Editing an antibody Fv against an archaeal MoaD/ThiS family protein

A tyrosine in a surface loop is the landmark of this site on the target, an archaeal MoaD/ThiS family protein. Around it lie an aspartate, a hydrophobic patch and a C-terminal tail ending in two glycines.

Target sequence: MLVKVRAFAQFREILGKEMDMNIPEGSTVLSLLRSIGASSPAFREQAFAGSGGPNDYILLMINRKRIDPLNDLSILLNEGDELAIFPPVAGG

Starting antibody Fv: VH: EVQLVESGGGVVQPGGSLRLSCAASGFTSRGLGSSWIRQAPGKGLEWVSGISSYRGNTYYRDSVKGRFTISRDNSRKTLYLQMNSLRAEDTAVYYCARRAVDDDTGRTEFYWGQGTTVTVSS VL: DIVMTQTPLSLPVTPGEPASISCRSNQDDEYGVNAGYTEWYLQKPGQSPRLLIYKLSKRASGVPDRFSGSGAGTDFTLRISRVEAEDVGVYYCMQQSFDSSTFGQGTKVDIK

Predicted starting complex, target first:
Amino acid sequence: MLVKVRAFAQFREILGKEMDMNIPEGSTVLSLLRSIGASSPAFREQAFAGSGGPNDYILLMINRKRIDPLNDLSILLNEGDELAIFPPVAGG
Amino acid sequence: EVQLVESGGGVVQPGGSLRLSCAASGFTSRGLGSSWIRQAPGKGLEWVSGISSYRGNTYYRDSVKGRFTISRDNSRKTLYLQMNSLRAEDTAVYYCARRAVDDDTGRTEFYWGQGTTVTVSS
Amino acid sequence: DIVMTQTPLSLPVTPGEPASISCRSNQDDEYGVNAGYTEWYLQKPGQSPRLLIYKLSKRASGVPDRFSGSGAGTDFTLRISRVEAEDVGVYYCMQQSFDSSTFGQGTKVDIK
């Protein structure tokens, strides 16, 4: 299935403004984020904790609705979904 | 024990310079960023400057741009604020603050130092 | 620059009663990014500030559950469900953007 990933602020320098990703049916928010992190060490360094999931200071949105980086990661993605990713702001 | 300890405050004349330091100890997790916040006597909190963990991007409130420089030395785990062309309105207690990630939970932790006093007077 | 306006500036309270403090930003954003980086601090007399709430509504470690944060658009609220004597001090909202951070003016909370 096809989903869109949009990066903002300094994540645009790391990932580009947007990308379309073809991912398996049944993919979650977490599996998508791990796939991005596997191909981008710089993204993983800023966005992830040592536990292998995202830290809670990044901002995540699915279809313009804010989700919790720690508690909403099991949300299933659907065809045409958009994930927006924002870094920690203003020097943390 | 995680600690932030500010130093380098003092009394200077207008136009003078000071360099503040903030020594970090006891951190086992990766930092997200650090900042300087000040509080003039009897006044509220005012953000002064920040530095990000990624690429060390620096940010300043308008009133200090061109006069203050934030920097860090990761090997010494120390944050700095170089303050030049000091003015009477820069008189304040200066706090350093740090955001870090708890690697076990992914939650953000926040730390503040005790502050160091800067007095700009003739 | 973001301007954060707190109301009230002074808040006398009675222990055991609820209290709330409002904070308003002069800037709105399309994705609610700035709102998502709204924080609340307490500075007790003679102490450094302490973070209470980050990311609009998340309690920091060790913060009692009587404190809660909420907001939408440009309007943000800190609520204390039952004020205790130890809650006196000055409360600040703060909002981060991508190039700066801004504190509100502070709200002094005192026992009546």
């Amino acid at each position: 299935m096809l989903v869109k990933v949009r990066a903002f602020a300094q994540f645009r320098e790391i990932l580009g403004k947007e990308m379309d990703m073809n991912i398996p049916e049944g993919s979650t928010v977490l599996s998508l984020l791990r796939s991005i992190g596997a191909s981008s060490p710089a993204f993983r360094e800023q966005a992830f904790a040592g536990s292998g999931g995202p830290n809670d200071y990044i901002l995540l949105m699915i279809n313009r609705k804010r989700i919790d980086p720690l508690n909403d990661l099991s949300i299933l993605l659907n065809e045409g979904d958009e994930l927006a990713i924002f870094p920690p702001v203003a020097g943390g | 024990e995680v600690q932030l300890v500010e130093s380098g405050g003092g009394v200077v004349q207008p136009g003078g310079s000071l360099r503040l330091s903030c020594a970090a100890s006891g951190f086992t997790s990766r930092g997200l960023g650090s900042s300087w916040i000040r509080q003039a006597p009897g006044k509220g909190l005012e953000w002064v400057s920040g530095i990000s963990s990624y690429r060390g991007n620096t940010y300043y409130r308008d009133s200090v741009k061109g006069r203050f420089t934030i920097s860090r030395d990761n090997s010494r785990k120390t944050l700095y604020l170089q303050m030049n062309s000091l003015r009477a309105e820069d008189t304040a207690v200066y706090y350093c603050a740090r955001r870090a990630v708890d690697d076990d939970t992914g939650r953000t932790e926040f730390y503040w130092g005790q502050g160091t006093t800067v007095t700009v007077s003739s | 620059d973001i301007v954060m306006t707190q109301t009230p500036l002074s808040l006398p309270v009675t222990p055991g009663e609820p209290a709330s403090i409002s904070c308003r930003s002069n800037q709105d954003d399309e994705y609610g990014v700035n709102a998502g980086y709204t924080e609340w601090y307490l500075q007790k007399p003679g102490q450094s500030p302490r973070l209470l709430i980050y990311k609009l509504s998340k309690r920091a470690s060790g913060v009692p559950d009587r404190f809660s944060g909420s907001g939408a658009g440009t309007d943000f609220t800190l609520r204390i469900s039952r004020v205790e004597a130890e809650d006196v001090g000055v409360y600040y909202c703060m909002q981060q953007s991508f190039d700066s951070s801004t504190f509100g003016q502070g709200t002094k909370v005192d026992i009546k």

All structures and binding effects described here were computed, and none was measured. Residues are numbered sequentially along each chain, with no antibody numbering scheme. Each candidate was built on and compared with the baseline, the best design up to that point.

1. The first edit was heavy-chain R107->K, at a CDR-H3 arginine that lay against target D56. The candidate ranked level with the baseline and was not kept. Lysine still met D56 and also reached target L70, while light-chain K58 lost its salt bridge to D56. Either long, positive side chain seemed adequate here.

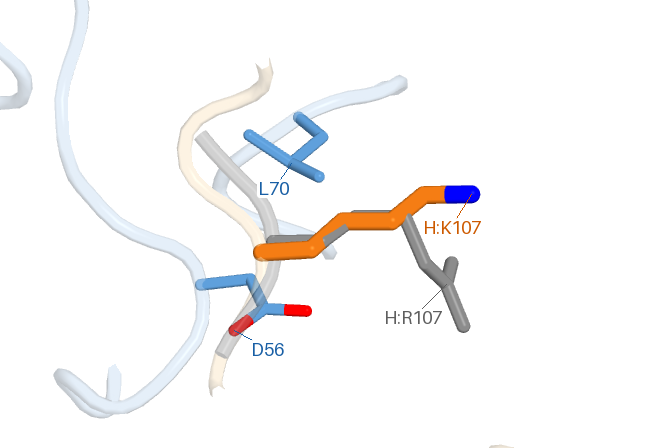
Heavy-chain R107->K near target D56 and L70, with the old side chain gray, the new one orange and target residues blue. Each close-up shows one of several predicted models, with close polar atoms joined by dashes; the description keeps to bonds found in a majority of the models.

2. Heavy-chain D103->E in CDR-H3 was combined with light-chain G36->D in CDR-L1. The aspartate had hydrogen-bonded to the backbone of target G50 and S51, and the glycine had only grazed target R66. The pair was predicted to improve binding, and both edits entered the baseline. E103 kept bonds to the same loop, while D36 rested on target L59 and formed a salt bridge with R66. That new charge pair is a plausible explanation, although neither edit was tested alone.

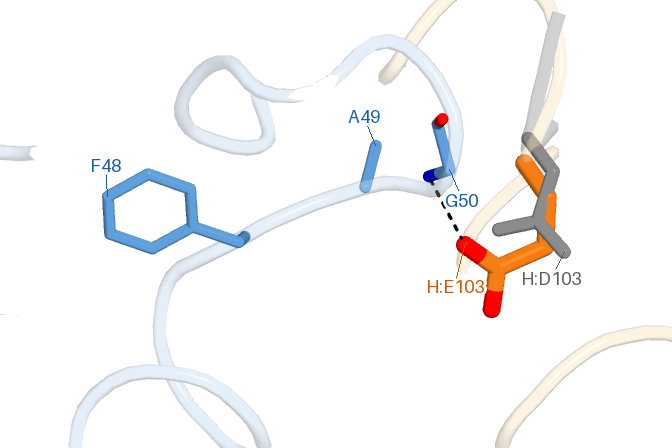
Heavy-chain D103->E beside target F48, A49 and G50.

3. Heavy-chain L32->V shortened a CDR-H1 leucine that sat against target Y57 and P88, and heavy-chain R107->K was repeated beside target D56. The calculation disfavored this candidate. Lysine kept its contact, but valine scarcely reached either ring. Since the lysine edit had been neutral on the earlier baseline, the loss of leucine's reach was the likelier cause.

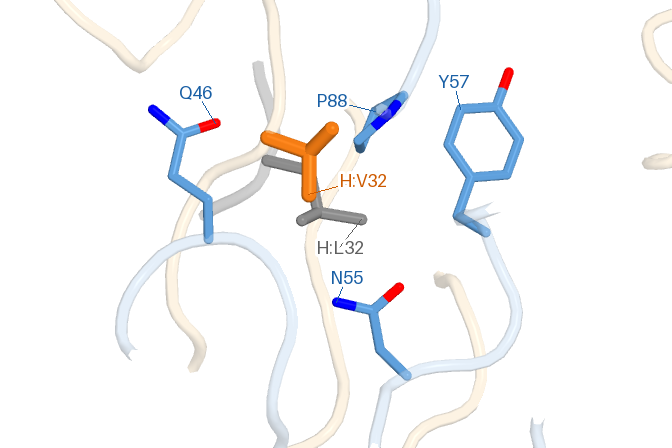
Heavy-chain L32->V with target Q46, N55, Y57 and P88.

4. Light-chain Y54->H and K55->V altered adjacent residues. The framework tyrosine had hydrogen-bonded to target D56 and lain against D56 and Y57, while the CDR-L2 lysine had bonded to the backbone of D56 and I58. Together the edits were predicted to diminish binding. Histidine made only marginal contact, and valine, despite a backbone bond to target R66, had no donor to replace the lysine's amino group. Either loss could have been responsible.

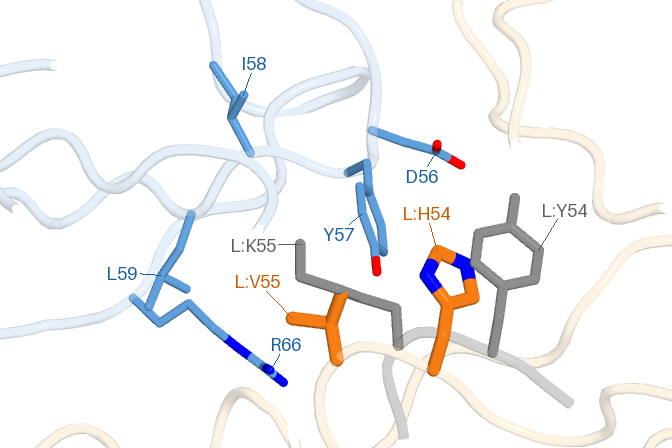
Light-chain Y54->H and K55->V with target D56, Y57, I58, L59 and R66.

5. Heavy-chain R30->Y replaced a CDR-H1 arginine that touched target E45 and hydrogen-bonded to the backbone of E45 and F48. The candidate ranked lower. Tyrosine found no lasting contact, and heavy-chain E103 lost its main-chain bonds to target G50 and S51. A rigid ring probably could not imitate a flexible, positive side chain reaching for backbone carbonyls.

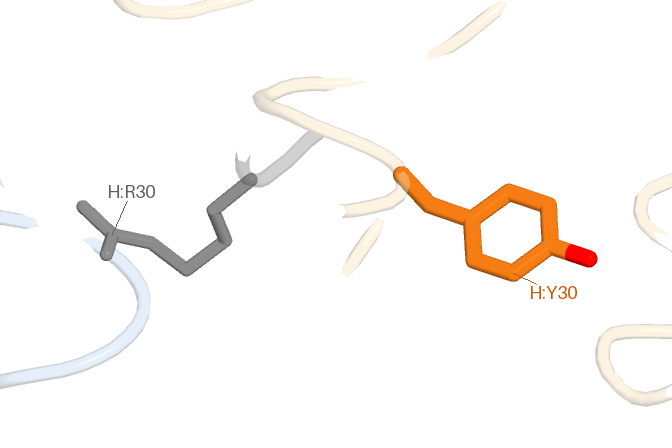
Heavy-chain R30->Y, with the old binder overlaid on the new pose and no target residue near enough to draw.

6. Heavy-chain R55->M in CDR-H2 came with heavy-chain D104->L in CDR-H3. In the baseline, the old residues only brushed target E13 and S51, respectively. The edits were predicted to be harmless but brought no advantage, and were dropped. Methionine settled against target I14 as heavy-chain Y54 lost contact with it, so one hydrophobic contact may simply have replaced another. Leucine remained peripheral.

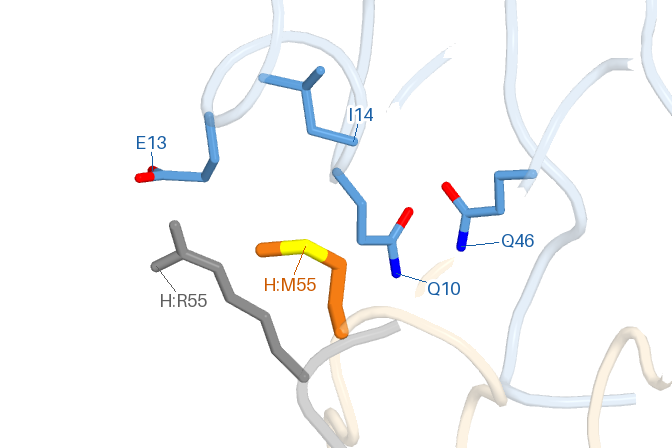
Heavy-chain R55->M with target Q10, E13, I14 and Q46.

7. Light-chain Y54->F removed just the hydroxyl that bonded to target D56, from a ring lying against D56 and Y57. This edit was predicted to impair binding. Phenylalanine preserved the packing but could not make the hydrogen bond, and several CDR-L1 contacts also disappeared. As histidine had also failed to bond in candidate 4, the position appeared to need a donor with tyrosine's reach.

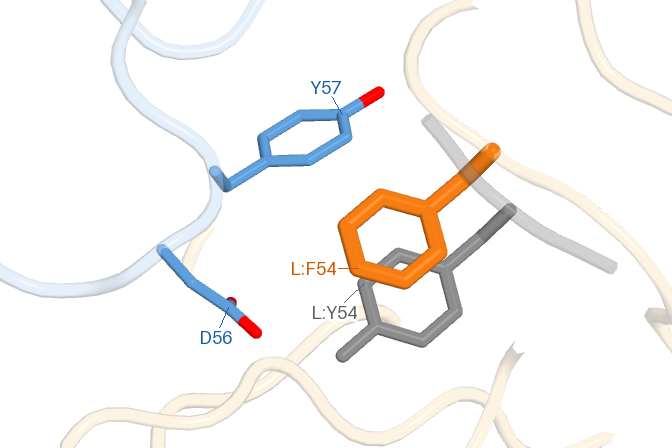
Light-chain Y54->F beside target D56 and Y57.

8. Heavy-chain S34->P changed a CDR-H1 serine in faint contact with target G91 and G92. The candidate was disfavored by the calculation. Proline had no steady contact with the target, but so small a loss hardly explains the result. Its ring restricts the backbone and removes the amide hydrogen, which may have been unsuitable next to the target's tail.

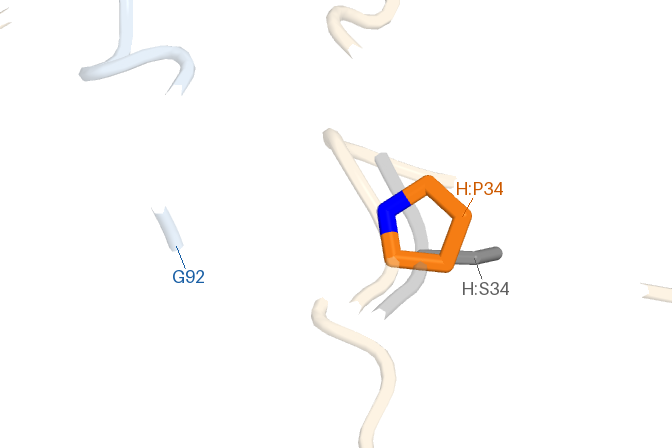
Heavy-chain S34->P near target G92.

9. Light-chain Q96->R lengthened a CDR-L3 residue that hydrogen-bonded to target Y57 and touched V89. The ranking was essentially unchanged, and glutamine stayed. Arginine retained both contacts and added a bond to the backbone of target G92, but heavy-chain R99 lost its own bond to Y57. The gains and losses may have cancelled.

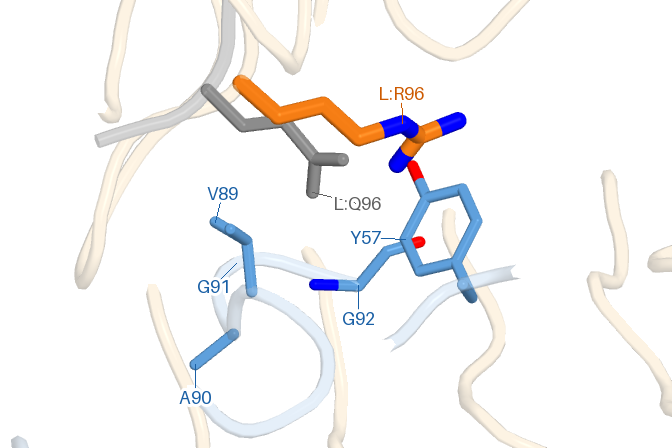
Light-chain Q96->R with target Y57 and V89 through G92.

10. Light-chain Y31->G was paired with light-chain D99->I. The CDR-L1 tyrosine had covered target F8, M61, R64 and F86, whereas the CDR-L3 aspartate had no stable contact. The combination was predicted to be harmful. Glycine kept only a backbone bond to target R66, and isoleucine just skimmed A90. Uncovering the largely hydrophobic patch was the probable cost, though the isoleucine's effect was not isolated.

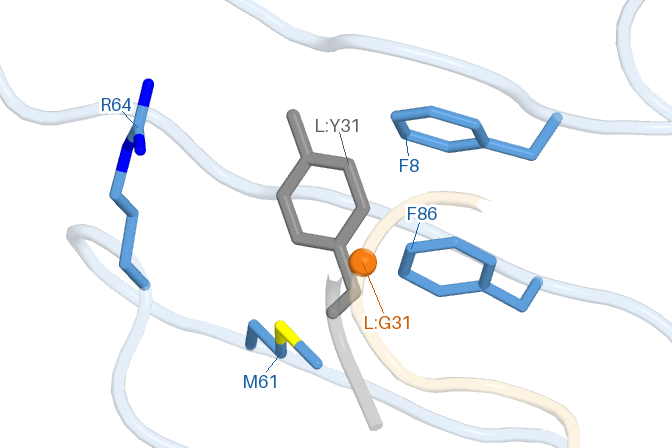
Light-chain Y31->G with target F8, M61, R64 and F86.

11. Heavy-chain D104->E added a methylene to a residue at the fringe of target S51. The candidate ranked alongside the baseline and was set aside. Glutamate made no more contact than aspartate or the earlier leucine, suggesting that this side chain contributed little.

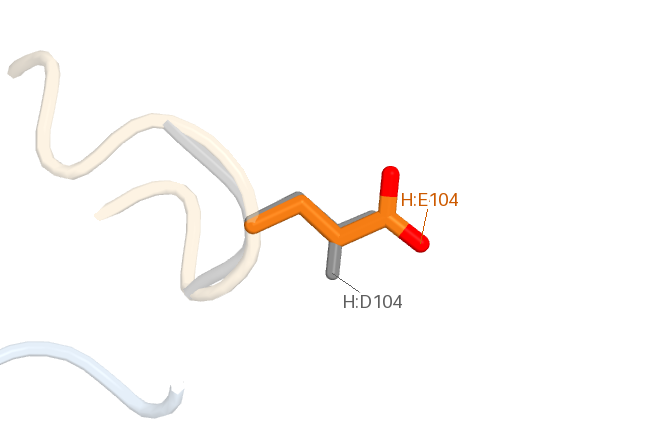
Heavy-chain D104->E, with no target residue near enough to draw.

12. Heavy-chain F110->R put a positive charge in place of a CDR-H3 ring that lay against target Y57. The edit was predicted to boost binding and was carried forward. Arginine gave up that packing and hydrogen-bonded to the backbone of target G92. This residue ends the sequence, so a positive donor may have suited its terminal carboxylate. Light-chain K58 also regained a salt bridge with target D68.

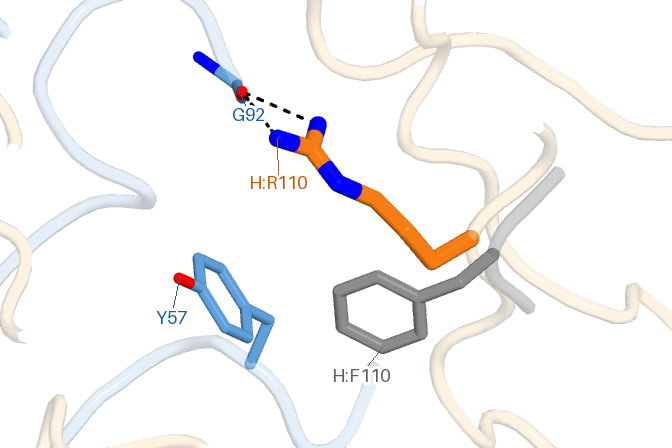
Heavy-chain F110->R with target Y57 and G92.

13. Light-chain Y37->I replaced a CDR-L1 tyrosine that hydrogen-bonded to the backbone of target Y57, L59 and P87 and nestled against Y57, L59 and V89. The candidate ranked far lower. Isoleucine kept only a glancing contact with L59. Shorter and without a hydroxyl, it apparently could neither fill the space nor link the target's Y57 loop to the start of its tail.

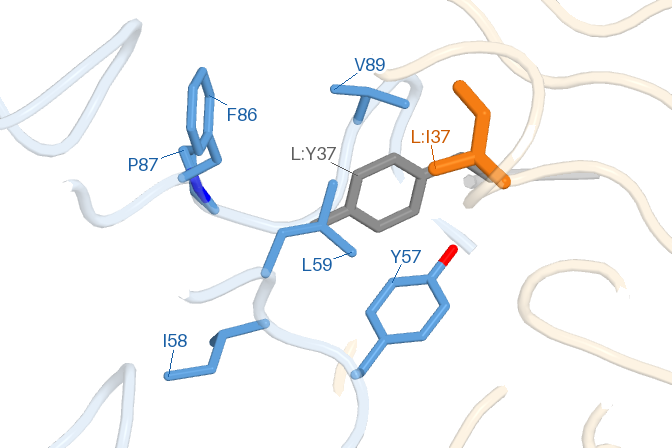
Light-chain Y37->I among target Y57, I58, L59, F86, P87 and V89.

14. Heavy-chain R99->M changed a CDR-H3 arginine that hydrogen-bonded to target Y57 and pressed against Y57 and G92. This was predicted to diminish binding. Methionine touched both residues but made no hydrogen bond, and heavy-chain L32 lost contact with Y57. Length alone seemed insufficient, so the donor group or its charge near the target's C-terminus probably mattered.

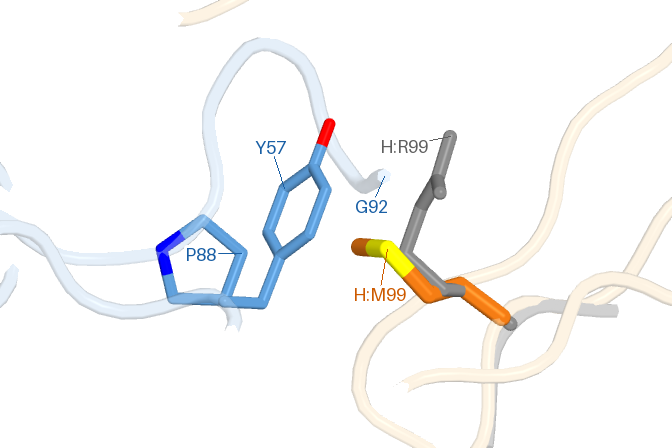
Heavy-chain R99->M with target Y57, P88 and G92.

15. Light-chain Q96->G removed the side chain that bonded to target Y57 and touched V89. The calculation favored this candidate, which became the baseline. Glycine itself made almost no contact, and light-chain Y37 lost its contacts with Y57. However, light-chain S97 and F98 gained backbone hydrogen bonds to target A90 and Q10, respectively. Extra room or flexibility may have let CDR-L3 settle against the target in a way that neither glutamine nor arginine allowed.

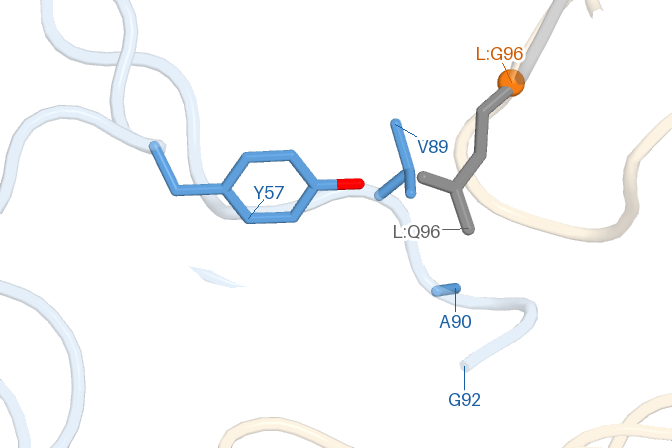
Light-chain Q96->G with target Y57, V89, A90 and G92.

16. Light-chain S101->Q extended a CDR-L3 serine that only just reached target G91. The edit was predicted to be helpful and was retained. Glutamine lay against target V89 and hydrogen-bonded to the backbone of A90 and G92. Heavy-chain S34 and S35 gained bonds to G91, while heavy-chain W47 lost its contacts there. A tail with so few side chains offers mostly backbone, which the longer amide was probably better placed to grip.

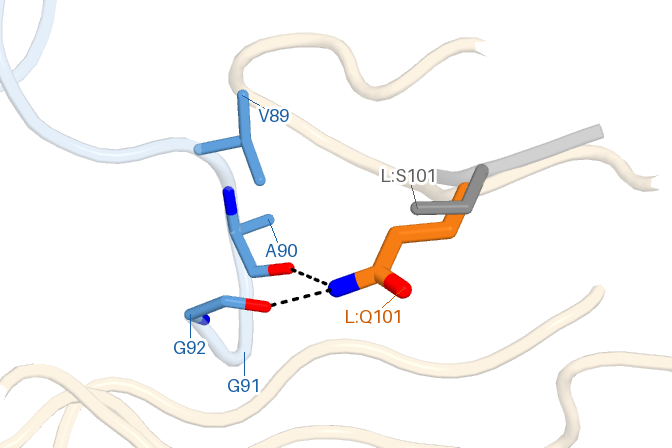
Light-chain S101->Q beside target V89, A90, G91 and G92.

17. Heavy-chain V101->H accompanied light-chain Y31->F. The CDR-H3 valine had touched target A49 and N55, and the tyrosine now rested on target F8 and F86. The pair was predicted to leave binding about the same and was not adopted. Both new residues kept those contacts, and histidine added a bond to the backbone of target F48. Taken with candidate 10, this suggested that the ring at light-chain 31 mattered more than its hydroxyl.

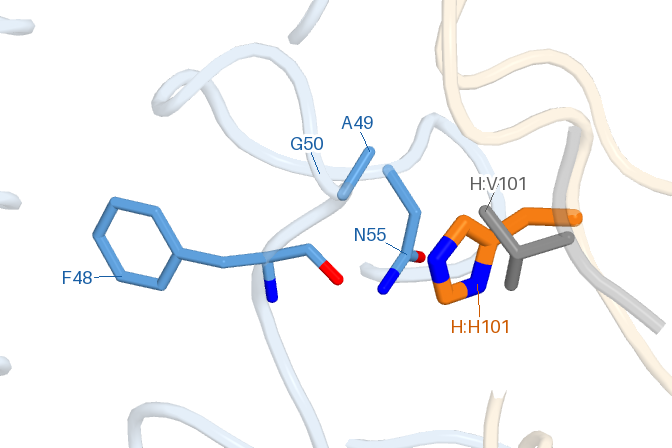
Heavy-chain V101->H with target F48, A49, G50 and N55.

18. Light-chain F98->L replaced a CDR-L3 ring set against target A9, F86 and P87. The candidate ranked lower. Leucine still met A9 and P87 but no longer reached F86, so the larger aromatic surface was probably needed to span this patch.

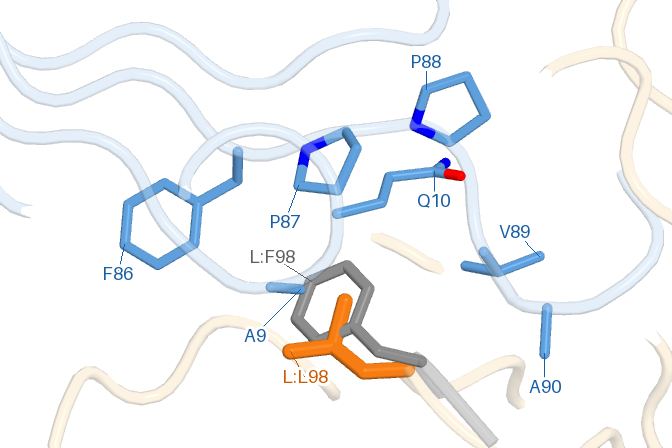
Light-chain F98->L with target A9, Q10 and F86 through A90.

Candidate 16 was the best design overall and ranked far higher than the start, with a confidently predicted interface. It carried heavy-chain D103->E and F110->R together with light-chain G36->D, Q96->G and S101->Q.

Final antibody Fv: VH: EVQLVESGGGVVQPGGSLRLSCAASGFTSRGLGSSWIRQAPGKGLEWVSGISSYRGNTYYRDSVKGRFTISRDNSRKTLYLQMNSLRAEDTAVYYCARRAVDEDTGRTERYWGQGTTVTVSS VL: DIVMTQTPLSLPVTPGEPASISCRSNQDDEYGVNADYTEWYLQKPGQSPRLLIYKLSKRASGVPDRFSGSGAGTDFTLRISRVEAEDVGVYYCMQGSFDSQTFGQGTKVDIK

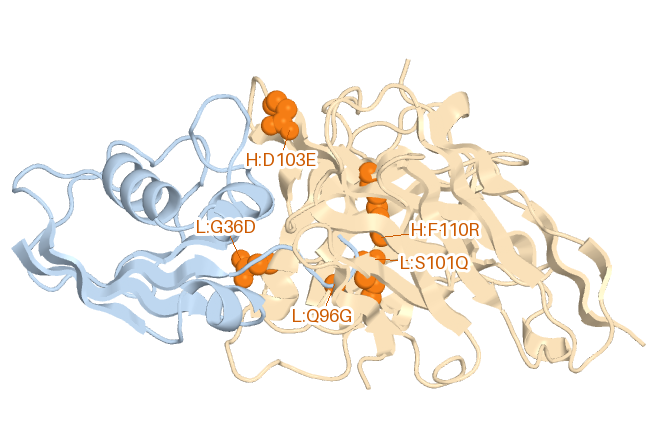
The final complex, with the target pale blue, the binder pale orange and side chains that differ from the start shown as orange spheres.

Against this target, the predictions favor a binder that surrounds the D56/Y57 loop and holds the C-terminal tail by its backbone. Light-chain Y37, whose replacement was predicted to be especially costly, supplied both a ring and a hydroxyl beside target L59, P87 and V89. Tyrosine was also preferred at light-chain 54 for target D56, next to the backbone-bonding light-chain K55. Target Y57 was best served by leucine at heavy-chain 32 and arginine at heavy-chain 99. For the tail, the calculation favored long donors, heavy-chain R110 and light-chain Q101, with glycine at light-chain 96.

Farther out, the predictions favor aromatic rings at light-chain 31 and 98 over the target's F8/F86 patch, arginine at heavy-chain 30 near target E45, and probably aspartate at light-chain 36 opposite target R66. Heavy-chain 104 and 107 appeared tolerant of the substitutions tried. The changes to avoid are shrinking the side chains that cover hydrophobic surface, removing the donors at light-chain 37 and 54 or heavy-chain 99, and placing proline at heavy-chain 34.